# Editing a minibinder against a Thermanaerovibrio diguanylate cyclase

The target is a diguanylate cyclase with a PAS/PAC sensor from Thermanaerovibrio, possibly only part of the full protein: MGDLGDPRGVMDVESVESFMCDFFTRQEVYRIFFKESLVGAVFCSPRGLILDANTSMCGMLGQFRHTVVGRPIGDFLRKGSRNRIVGPLKRLMSGRSRNERVDCQLVKACGSLLEARVFISKVEDRDGMIRGYLLQVIDITDSKERERAIKAMAMKDPLTELPNRAACFEEIELAIMESSGGEDRFFALIFIDLDGFKEINDTLGHLMGDEALKEVARRLKSCVRASDTVSRIGGDEFVMIIKGLPCEEAAFSVVAKVASQFDSPVVLSGVNVRLGASLGVAIYPRDGRDSLSLMQRADEAMYLHKASKD

The starting binder has 67 residues: MKEEYIREIIEIEADLDELERYYRETMQELAKDPDNEQLINMAVLLLRFMRAEMRELKEVIRELARA

Backbone model:
């Protein structure tokens, strides 16, 4: 019915603390939690010196505890990561937050990098003075590598291995950014729509259509330099980005080269197949200075080219 | 190769500029509250971060000199 301290059934804080005064086992348990945690942990002074690091943290760094304790925490942060931690530390110090999370890079003993998710909390004494920071560290290296690999796969067309629609948009934005700082910086977008591709699928089957797309990809790639890109953005739609043009007129020699690729029939399993293309060109900056304007202009030009063949 | 080291030096110098900005802000706050131990502790931490960054800069400059 009642509690242990107050006959009225309420324990005050002092009575609860006294009830827990067998706490030499609590201190041992807390030390074991720190030491045996599967999450890396570092306790550092308010001036940035490592006061302790648990077994997991030492394992992540590939170092012994005695080579870590006493060193500045900054020695284990990669350049740039030190800046990422300062803001969080200042917010904790000012009381604007109680806990902070930051992703940053640590340096292992072998010199390789550890991608880390770090949770930072302040440790205060009874007077509210910060006596240190506790950093809890999760190794996210594998997660970051998997994320990068998935993104790289998501940026390719699985049939042609060309950049896909998403990668194409990123390349256009990059080209605009690279060109916006100068007056003689030109690039061209070439939109390409295959004439008669639906008929190939309908007549010769989907596998032969796929082979036609692969051959078109090969031919378009033969027209460009390493700095240029060829992307497949739809079923029979391709986009080329031609960078580093010395003048606007230089784009048309590339367009002529691209158009000539469709003069020759495509050989599919020994069958000659006639495949045409409708082309539309937009030139930065003449036809627009943002990606939407340039793409819209190239699409309109391509449509007009297609209509003129009737 | 030399272009790679030069780019790395520029990056470290930018990191140092940002750390120095944090340090100046901390010292401006400390000037208004000179007995604030927490601000003093932060200033020392920032100096240690800057020293670590400077060590890396010196190493890259040495690598450039050998390239």
């Amino acid at each position: 019915m009642g509690d242990l301290g107050d006959p009225r059934g309420v324990m005050d804080v002092e009575s609860v603390e006294s009830f827990m005064c067998d706490f030499f086992t609590r201190q041992e348990v807390y030390r074991i939690f720190f030491k045996e945690s599967l999450v890396g942990a570092v306790f550092c002074s308010p001036r940035g010196l490592i006061l302790d690091a648990n077994t997991s943290m030492c394992g992540m760094l590939g170092q012994f505890r005695h080579t870590v304790v006493g060193r500045p925490i900054g020695d284990f942060l990669r350049k740039g990561s030190r800046n990422r931690i300062v803001g969080p530390l200042k917010r904790l110090m000012s009381g604007r937050s109680r806990n902070e999370r930051v992703d940053c890079q640590l340096v292992k003993a072998c010199g390789s990098l550890l991608e880390a998710r770090v949770f930072i909390s302040k440790v205060e004494d009874r007077d509210g003075m910060i006596r240190g920071y506790l950093l809890q560290v999760i190794d996210i290296t594998d997660s970051k590598e998997r994320e990068r690999a998935i993104k790289a796969m998501a940026m390719k067309d699985p049939l042609t291995e060309l950049p896909n629609r998403a990668a194409c948009f990123e390349e256009i934005e990059l080209a605009i950014m690279e060109s916006s700082g100068g007056e003689d910086r030109f690039f061209a977008l070439i939109f390409i729509d295959l004439d008669g591709f639906k008929e190939i699928n309908d007549t010769l089957g989907h596998l032969m259509g796929d082979e036609a797309l692969k051959e078109v990809a090969r031919r378009l790639k033969s027209c460009v330099r390493a700095s240029d890109t060829v992307s497949r953005i739809g079923g029979d739609e391709f986009v080329m980005i031609i960078k580093g043009l010395p003048c606007e007129e230089a784009a048309f020699s590339v367009v002529a080269k691209v158009a000539s690729q469709f003069d020759s029939p495509v050989v599919l399993s020994g069958v000659n197949v006639r495949l045409g293309a409708s082309l539309g060109v937009a030139i930065y900056p003449r036809d627009g200075r943002d990606s939407l304007s340039l793409m819209q202009r190239a699409d309109e030009a391509m449509y007009l080219h297609k209509a003129s063949k009737d | 190769m030399k272009e790679e080291y030069i780019r790395e030096i520029i990056e470290i110098e930018a990191d140092l500029d940002e750390l120095e900005r944090y340090y100046r802000e901390t010292m401006q706050e400390l000037a208004k509250d000179p007995d604030n131990e927490q601000l003093i502790n932060m200033a020392v931490l920032l100096l240690r971060f800057m020293r670590a960054e400077m060590r890396e800069l010196k190493e890259v400059i040495r690598e450039l000199a050998r390239a």

The binder lays two helices across the target. Helix 1 follows the target from K79 past N83 to K90. Helix 2 crosses a nonpolar patch that includes the target's I73, L77, V86, L89 and M93, bordered by R47 and R82.

All structures and outcomes here are computed rather than measured, so real binding may differ. Each mutant is compared with the parent sequence, meaning the best design so far.

## Helix 2 and the target's arginines

Do L39F and A52D disrupt the binder's association with the target? Yes, predicted association is severely disrupted. Both lie on helix 2, where L39 only grazes the target's M93 and A52 rests against its R82. An aspartate might seem a natural partner for that arginine, but the mutant cannot be placed reliably on the target, and neither edit can be singled out.

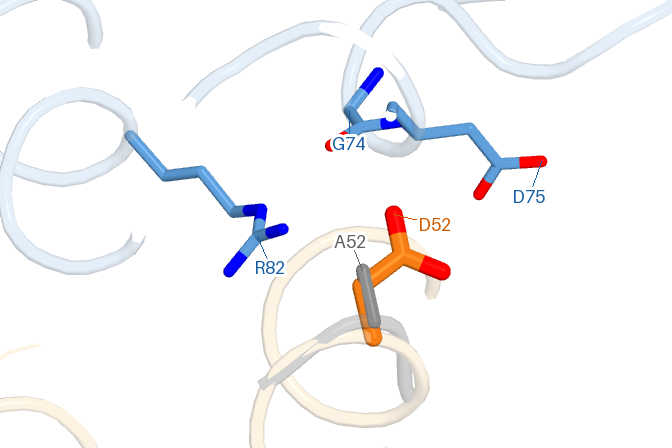
A52D overlaid on the parent's pose, with the old side chain gray, the new one orange and target residues G74, D75 and R82 blue. Dashes in these pictures mark polar contacts in a single prediction; the text goes by what most predictions agree on, which may be fewer bonds.

After F49T and E56T, does the binder attach better than before? No, it is predicted to attach far less well. In the parent sequence, F49 nestles among the target's I73, G74, L77, R82 and V86, while E56 touches target K79 and forms a salt bridge with R82. No dependable pose emerges, plausibly because threonine supplies neither the ring's broad surface nor the acid's charge.

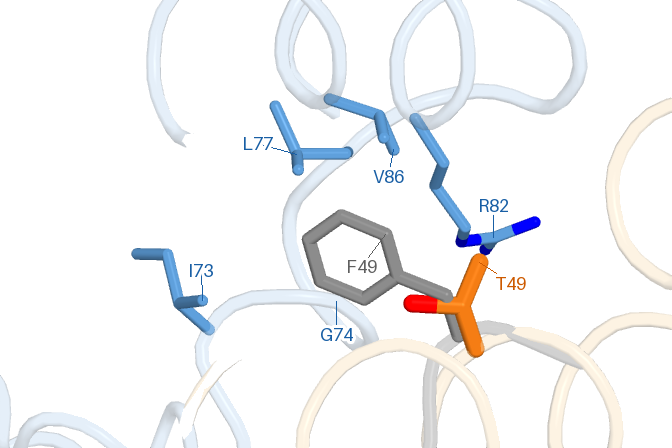
F49T overlaid on the parent's pose, among target residues I73, G74, L77, R82 and V86.

Is the mutant with T26S and R48K a tighter or a looser binder? Much looser, as modelled. On helix 1, S26 gains a hydrogen bond to the target's K90, which threonine only brushed. On helix 2, K48 keeps the hydrogen bond to the backbone of target R47 but loses arginine's contact with L49, and the binder's L45 parts from target G48. The lost packing may outweigh the new bond.

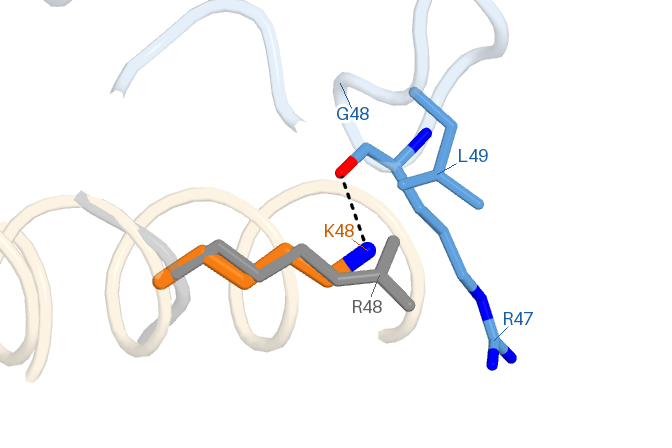
R48K beside target residues R47, G48 and L49.

## The middle of the site, around the target's V86

Any binding penalty from L46F and F49Y? Yes, a large predicted penalty. These helix 2 positions both touch the target's V86 in the parent sequence. A ring at 46 could crowd that spot, and tyrosine at 49 could push a hydroxyl into nonpolar surroundings, but the mutant's placement is too uncertain to tell.

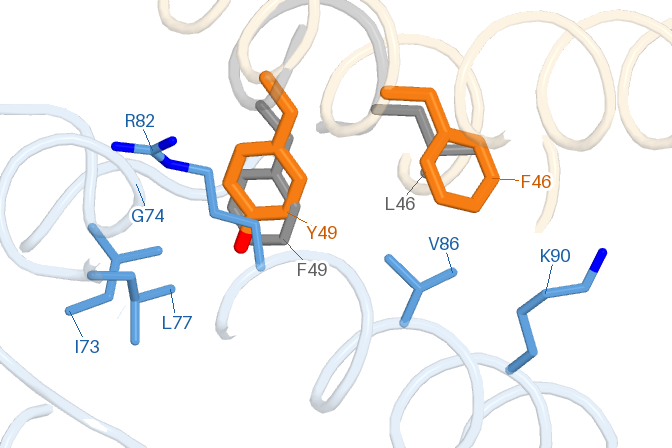
L46F and F49Y overlaid on the parent's pose, near target residues I73, L77, V86 and K90.

Does L19Y disrupt association with the target? Yes, computed association falls sharply. L19, on helix 1, lies against the target's N83. With tyrosine there, no convincing complex forms in the prediction, suggesting that the longer, stiffer side chain does not fit the space leucine occupies.

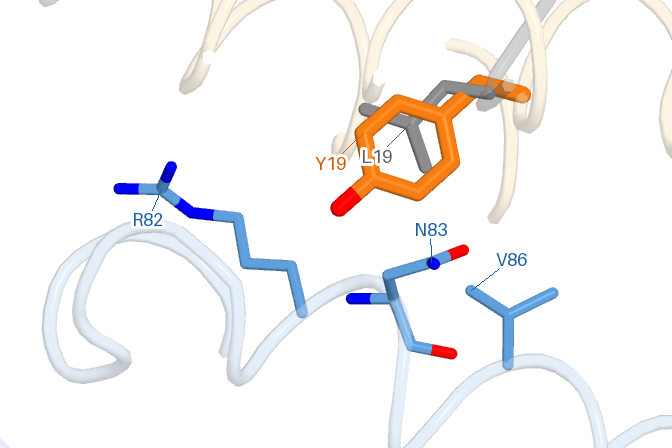
L19Y with target residues R82, N83 and V86.

Does the binder attach better after F49M? No, it is expected to attach much less well. Methionine keeps the position nonpolar, yet the binder no longer has a well-defined seat. Since this edit comes alone, it suggests that the patch around the target's I73, L77 and V86 needs the size or flat shape of phenylalanine as well as its greasiness.

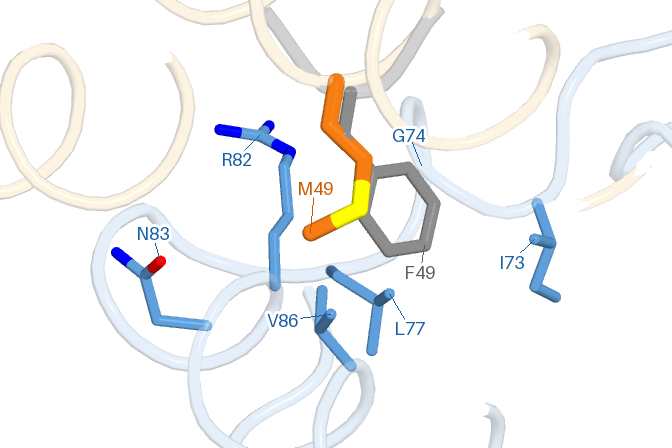
F49M overlaid on the parent's pose, facing target residues I73, L77, R82 and V86.

## The two ends of the interface

Does Q38K make a tighter or a looser binder? A far looser one, by prediction. Q38, early in helix 2, leans on the target's M93, M129 and I130. Lysine would bring a full charge to these nonpolar neighbours, which may be costly, though there is no trustworthy pose to confirm it.

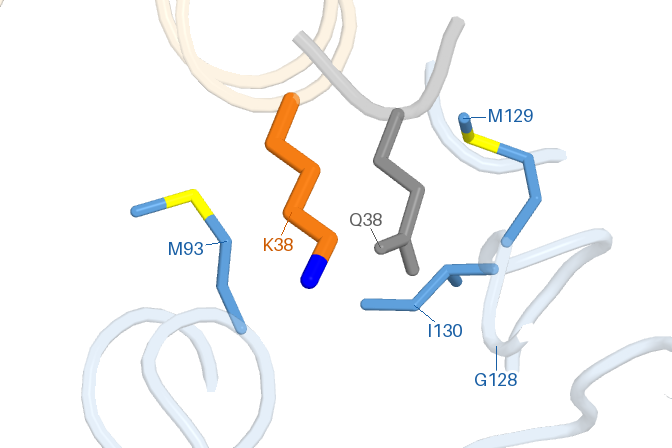
Q38K near target residues M93, G128, M129 and I130.

Is there a binding penalty from E8R? Yes, a heavy one is predicted. E8, early in helix 1, lies against the target's K79 and forms a salt bridge with it. Arginine finds no lasting contact, as might be expected after reversing the charge beside a lysine. The binder's E53 gains packing against target R82, and its R7 now pairs with target E178, outside the original site, while coming close to the like charge of K243.

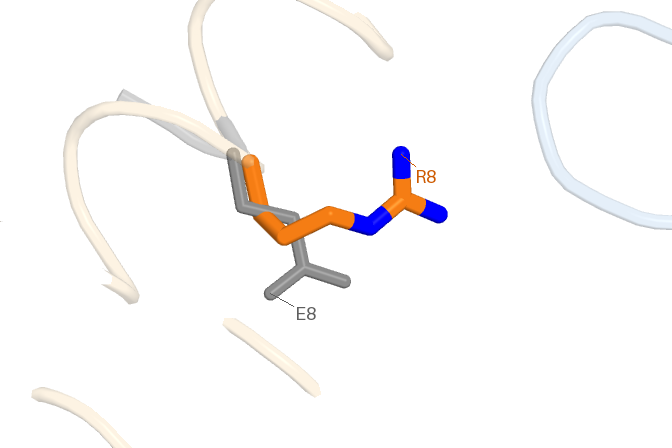
E8R, with the old binder overlaid on the new pose and no target residue near enough to draw.

## Between the target's R47 and M93

Does M42E disrupt the binder's association? Yes, modelled association suffers badly. M42, on helix 2, fits against the target's L89, K90 and M93. Glutamate could in principle pair with the lysine, but the mutant has no clear docking position. Burying a charge beside leucine and methionine is a likely cost.

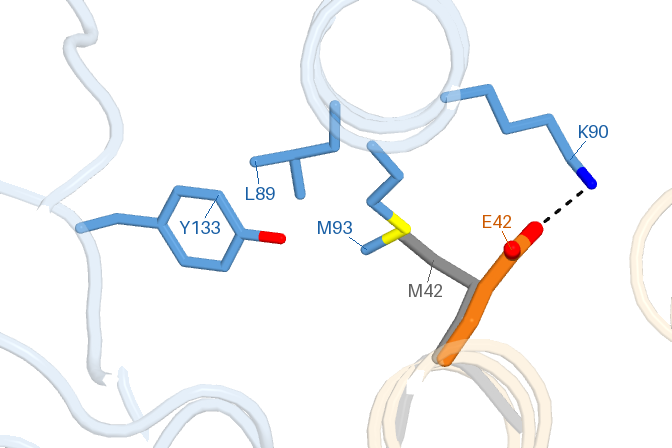
M42E with target residues L89, K90, M93 and Y133.

With Q38D and N41D, does the binder attach better? No, it is predicted to attach less well. D38 still touches the target's M93 and I130 but no longer reaches M129. D41 stays against target P46 and R47, turning asparagine's hydrogen bond with R47 into a salt bridge. That bridge may not repay the lost packing and the cost of stripping water from the new acids.

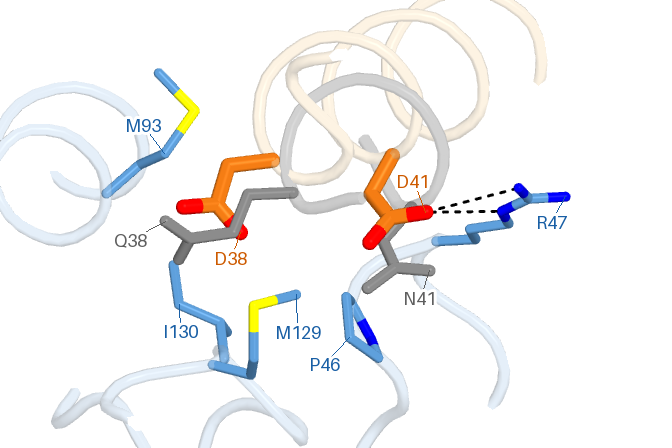
Q38D and N41D beside target residues P46, R47, M93, M129 and I130.

Relative to the parent sequence, is M42F a tighter or a looser binder? Tighter, the prediction says, and this mutant becomes the parent sequence. F42 meets the target's L89, K90 and M93 just as methionine did, so its broad, rigid ring may simply cover them better. Elsewhere, the binder's D15 gains a hydrogen bond to target N83 and its E53 settles against target R82, while its Q38 loses touch with M93.

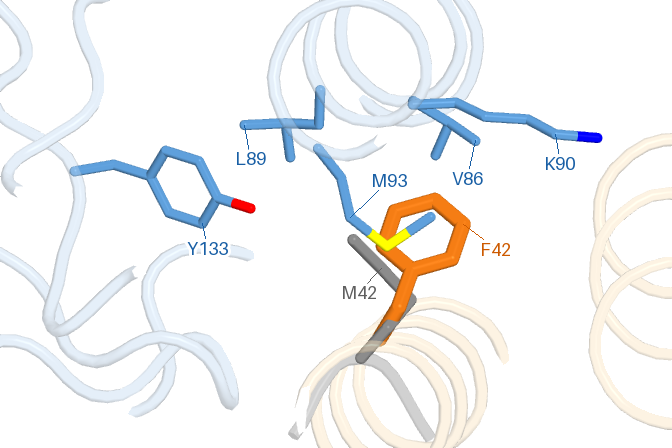
M42F among target residues V86, L89, K90, M93 and Y133.

Any binding penalty from N41L? Yes, the computed penalty is large. Leucine still lies against the target's P46 and R47, but it cannot make asparagine's hydrogen bond to R47. A new salt bridge between binder E29 and target K90 does not rescue the mutant, which suggests that a polar group matters at 41.

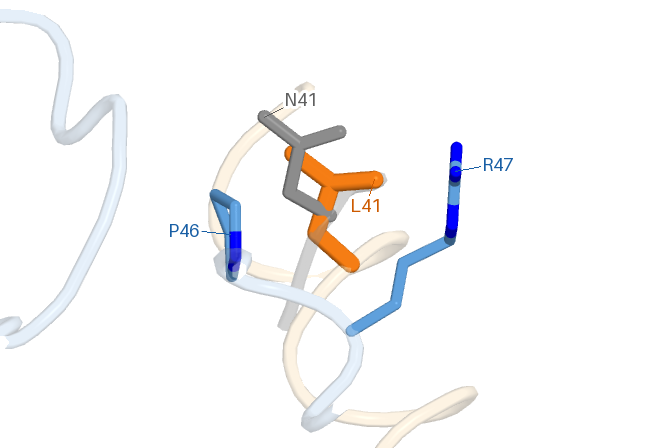
N41L next to target residues P46 and R47.

## Along the target from K79 to K90

Do E11W and E18M disrupt association? Yes, they are expected to weaken it greatly. On helix 1 of the parent sequence, E11 skims the target's K79 and E18 rests on its N83. Trading both acids for nonpolar side chains may reduce attraction to this positively charged stretch, but without a credible pose the cause stays open.

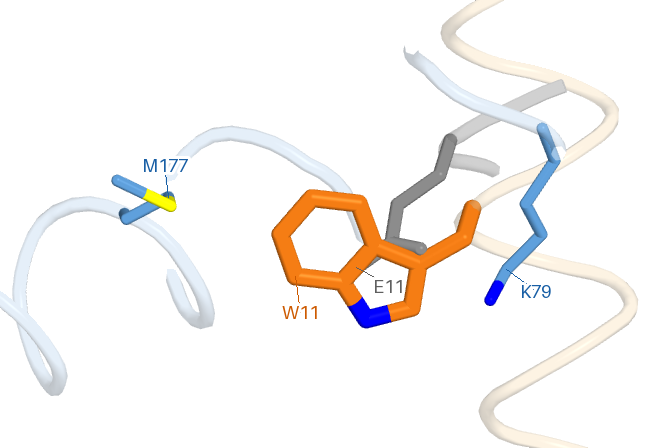
E11W with target residues K79 and M177.

Does the binder attach better after E29W and F42M? No, predicted attachment is far poorer, so F42 stays. One edit puts a bulky tryptophan on helix 1, where glutamate just reached the target's K90. The other restores methionine opposite target L89 and M93. Undoing the earlier gain probably contributes, but the mutant cannot be positioned with confidence, and tryptophan's share is unknown.

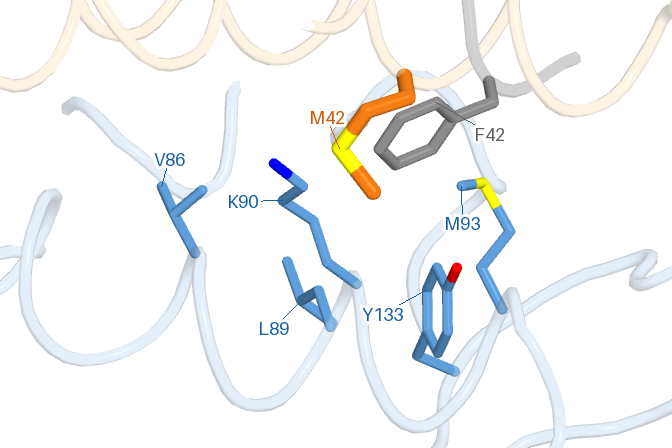
F42M facing target residues V86, L89, K90, M93 and Y133.

## The target's R47 loop and the charged rim

Do L45M and E56D give a tighter or a looser binder? Tighter, as modelled, and both helix 2 edits join the parent sequence. M45 keeps leucine's contacts with the target's R47 and G48 but touches Y133 in place of L89, perhaps helped by its flexible, unbranched chain. D56, though shorter than glutamate, still meets target K79 and holds the salt bridge to R82.

Other contacts shift too. The binder's E11 gains a salt bridge to target R78, and its F49 loses contact with R82. Its D15 now lies against target G80 and S81, giving up backbone-mediated hydrogen bonds with G80 and N83. Neither edit is tested alone, so the credit belongs to the pair.

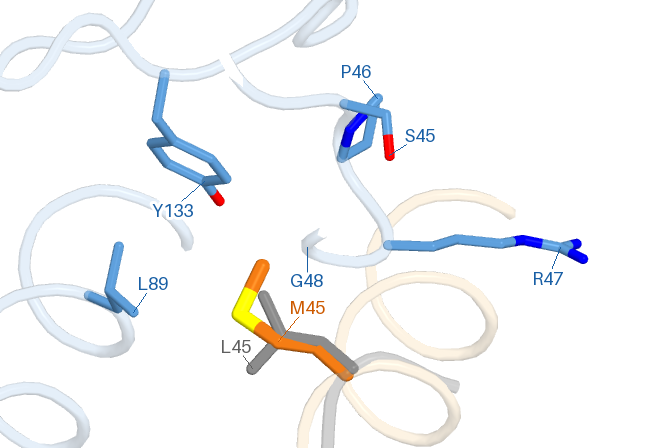
L45M near target residues R47, G48, L89 and Y133.

Is there a binding penalty from E25D and R48K? Yes, a steep one is predicted. On helix 1, the shorter D25 loses the salt bridge to the target's K90. K48 only brushes target R47, L49 and P72, without arginine's hydrogen bond to the R47 backbone. Several recent shifts also reverse: the binder's E11 lets go of target R78, for example, while its M45 meets target L89. Both edits preserve charge, so reach and hydrogen-bonding geometry may be what is missing.

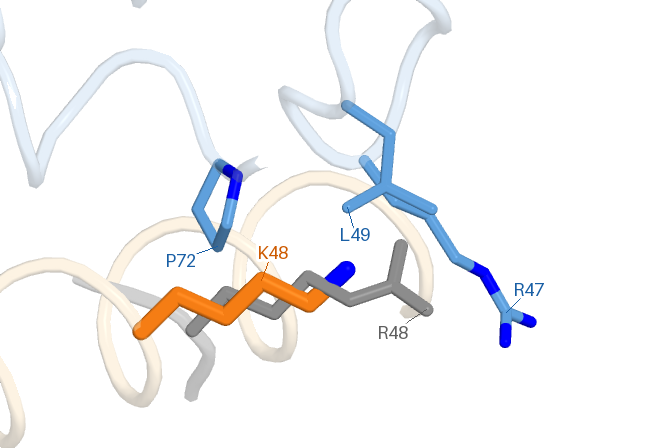
R48K with target residues R47, L49 and P72.

## What this target wants from a binder

The best design overall carries M42F, L45M and E56D, and is predicted to bind better than the starting binder: MKEEYIREIIEIEADLDELERYYRETMQELAKDPDNEQLINFAVMLLRFMRAEMRDLKEVIRELARA

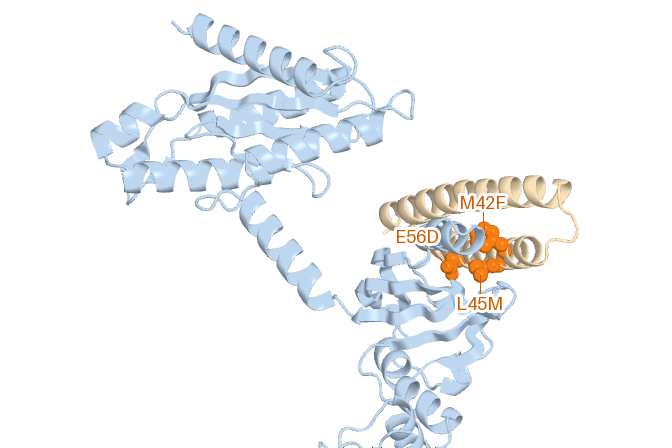
The whole final complex, with the target pale blue, the binder pale orange and the side chains changed by M42F, L45M and E56D as orange spheres.

The predictions favor a nonpolar core on helix 2. Phenylalanine at 49 covers the target's I73, L77 and V86, and every mutant replacing it fares far worse. At 42, opposite target L89, K90 and M93, phenylalanine beats methionine, while glutamate does very poorly. Methionine at 45 is favored together with aspartate at 56. Rings are not welcome everywhere: the best design keeps leucine at 19 and 46, although 46 is only tested alongside another edit.

Around that core, the predictions favor acids facing the target's basic rim: binder E8 with target K79, E11 with R78, E25 and E29 with K90, and E53 and D56 with R82. They also favor keeping the binder's neutral amides, Q38 and N41, and its R48 against the backbone of the target's R47 loop.

The edits they disfavor include a positive charge at binder position 8, charges at 38 or 42, and leucine at 41. Even conservative swaps deserve caution, since both mutants containing R48K are predicted to bind far more weakly. A new salt bridge or hydrogen bond is no guarantee of improvement when existing contacts are lost along the way.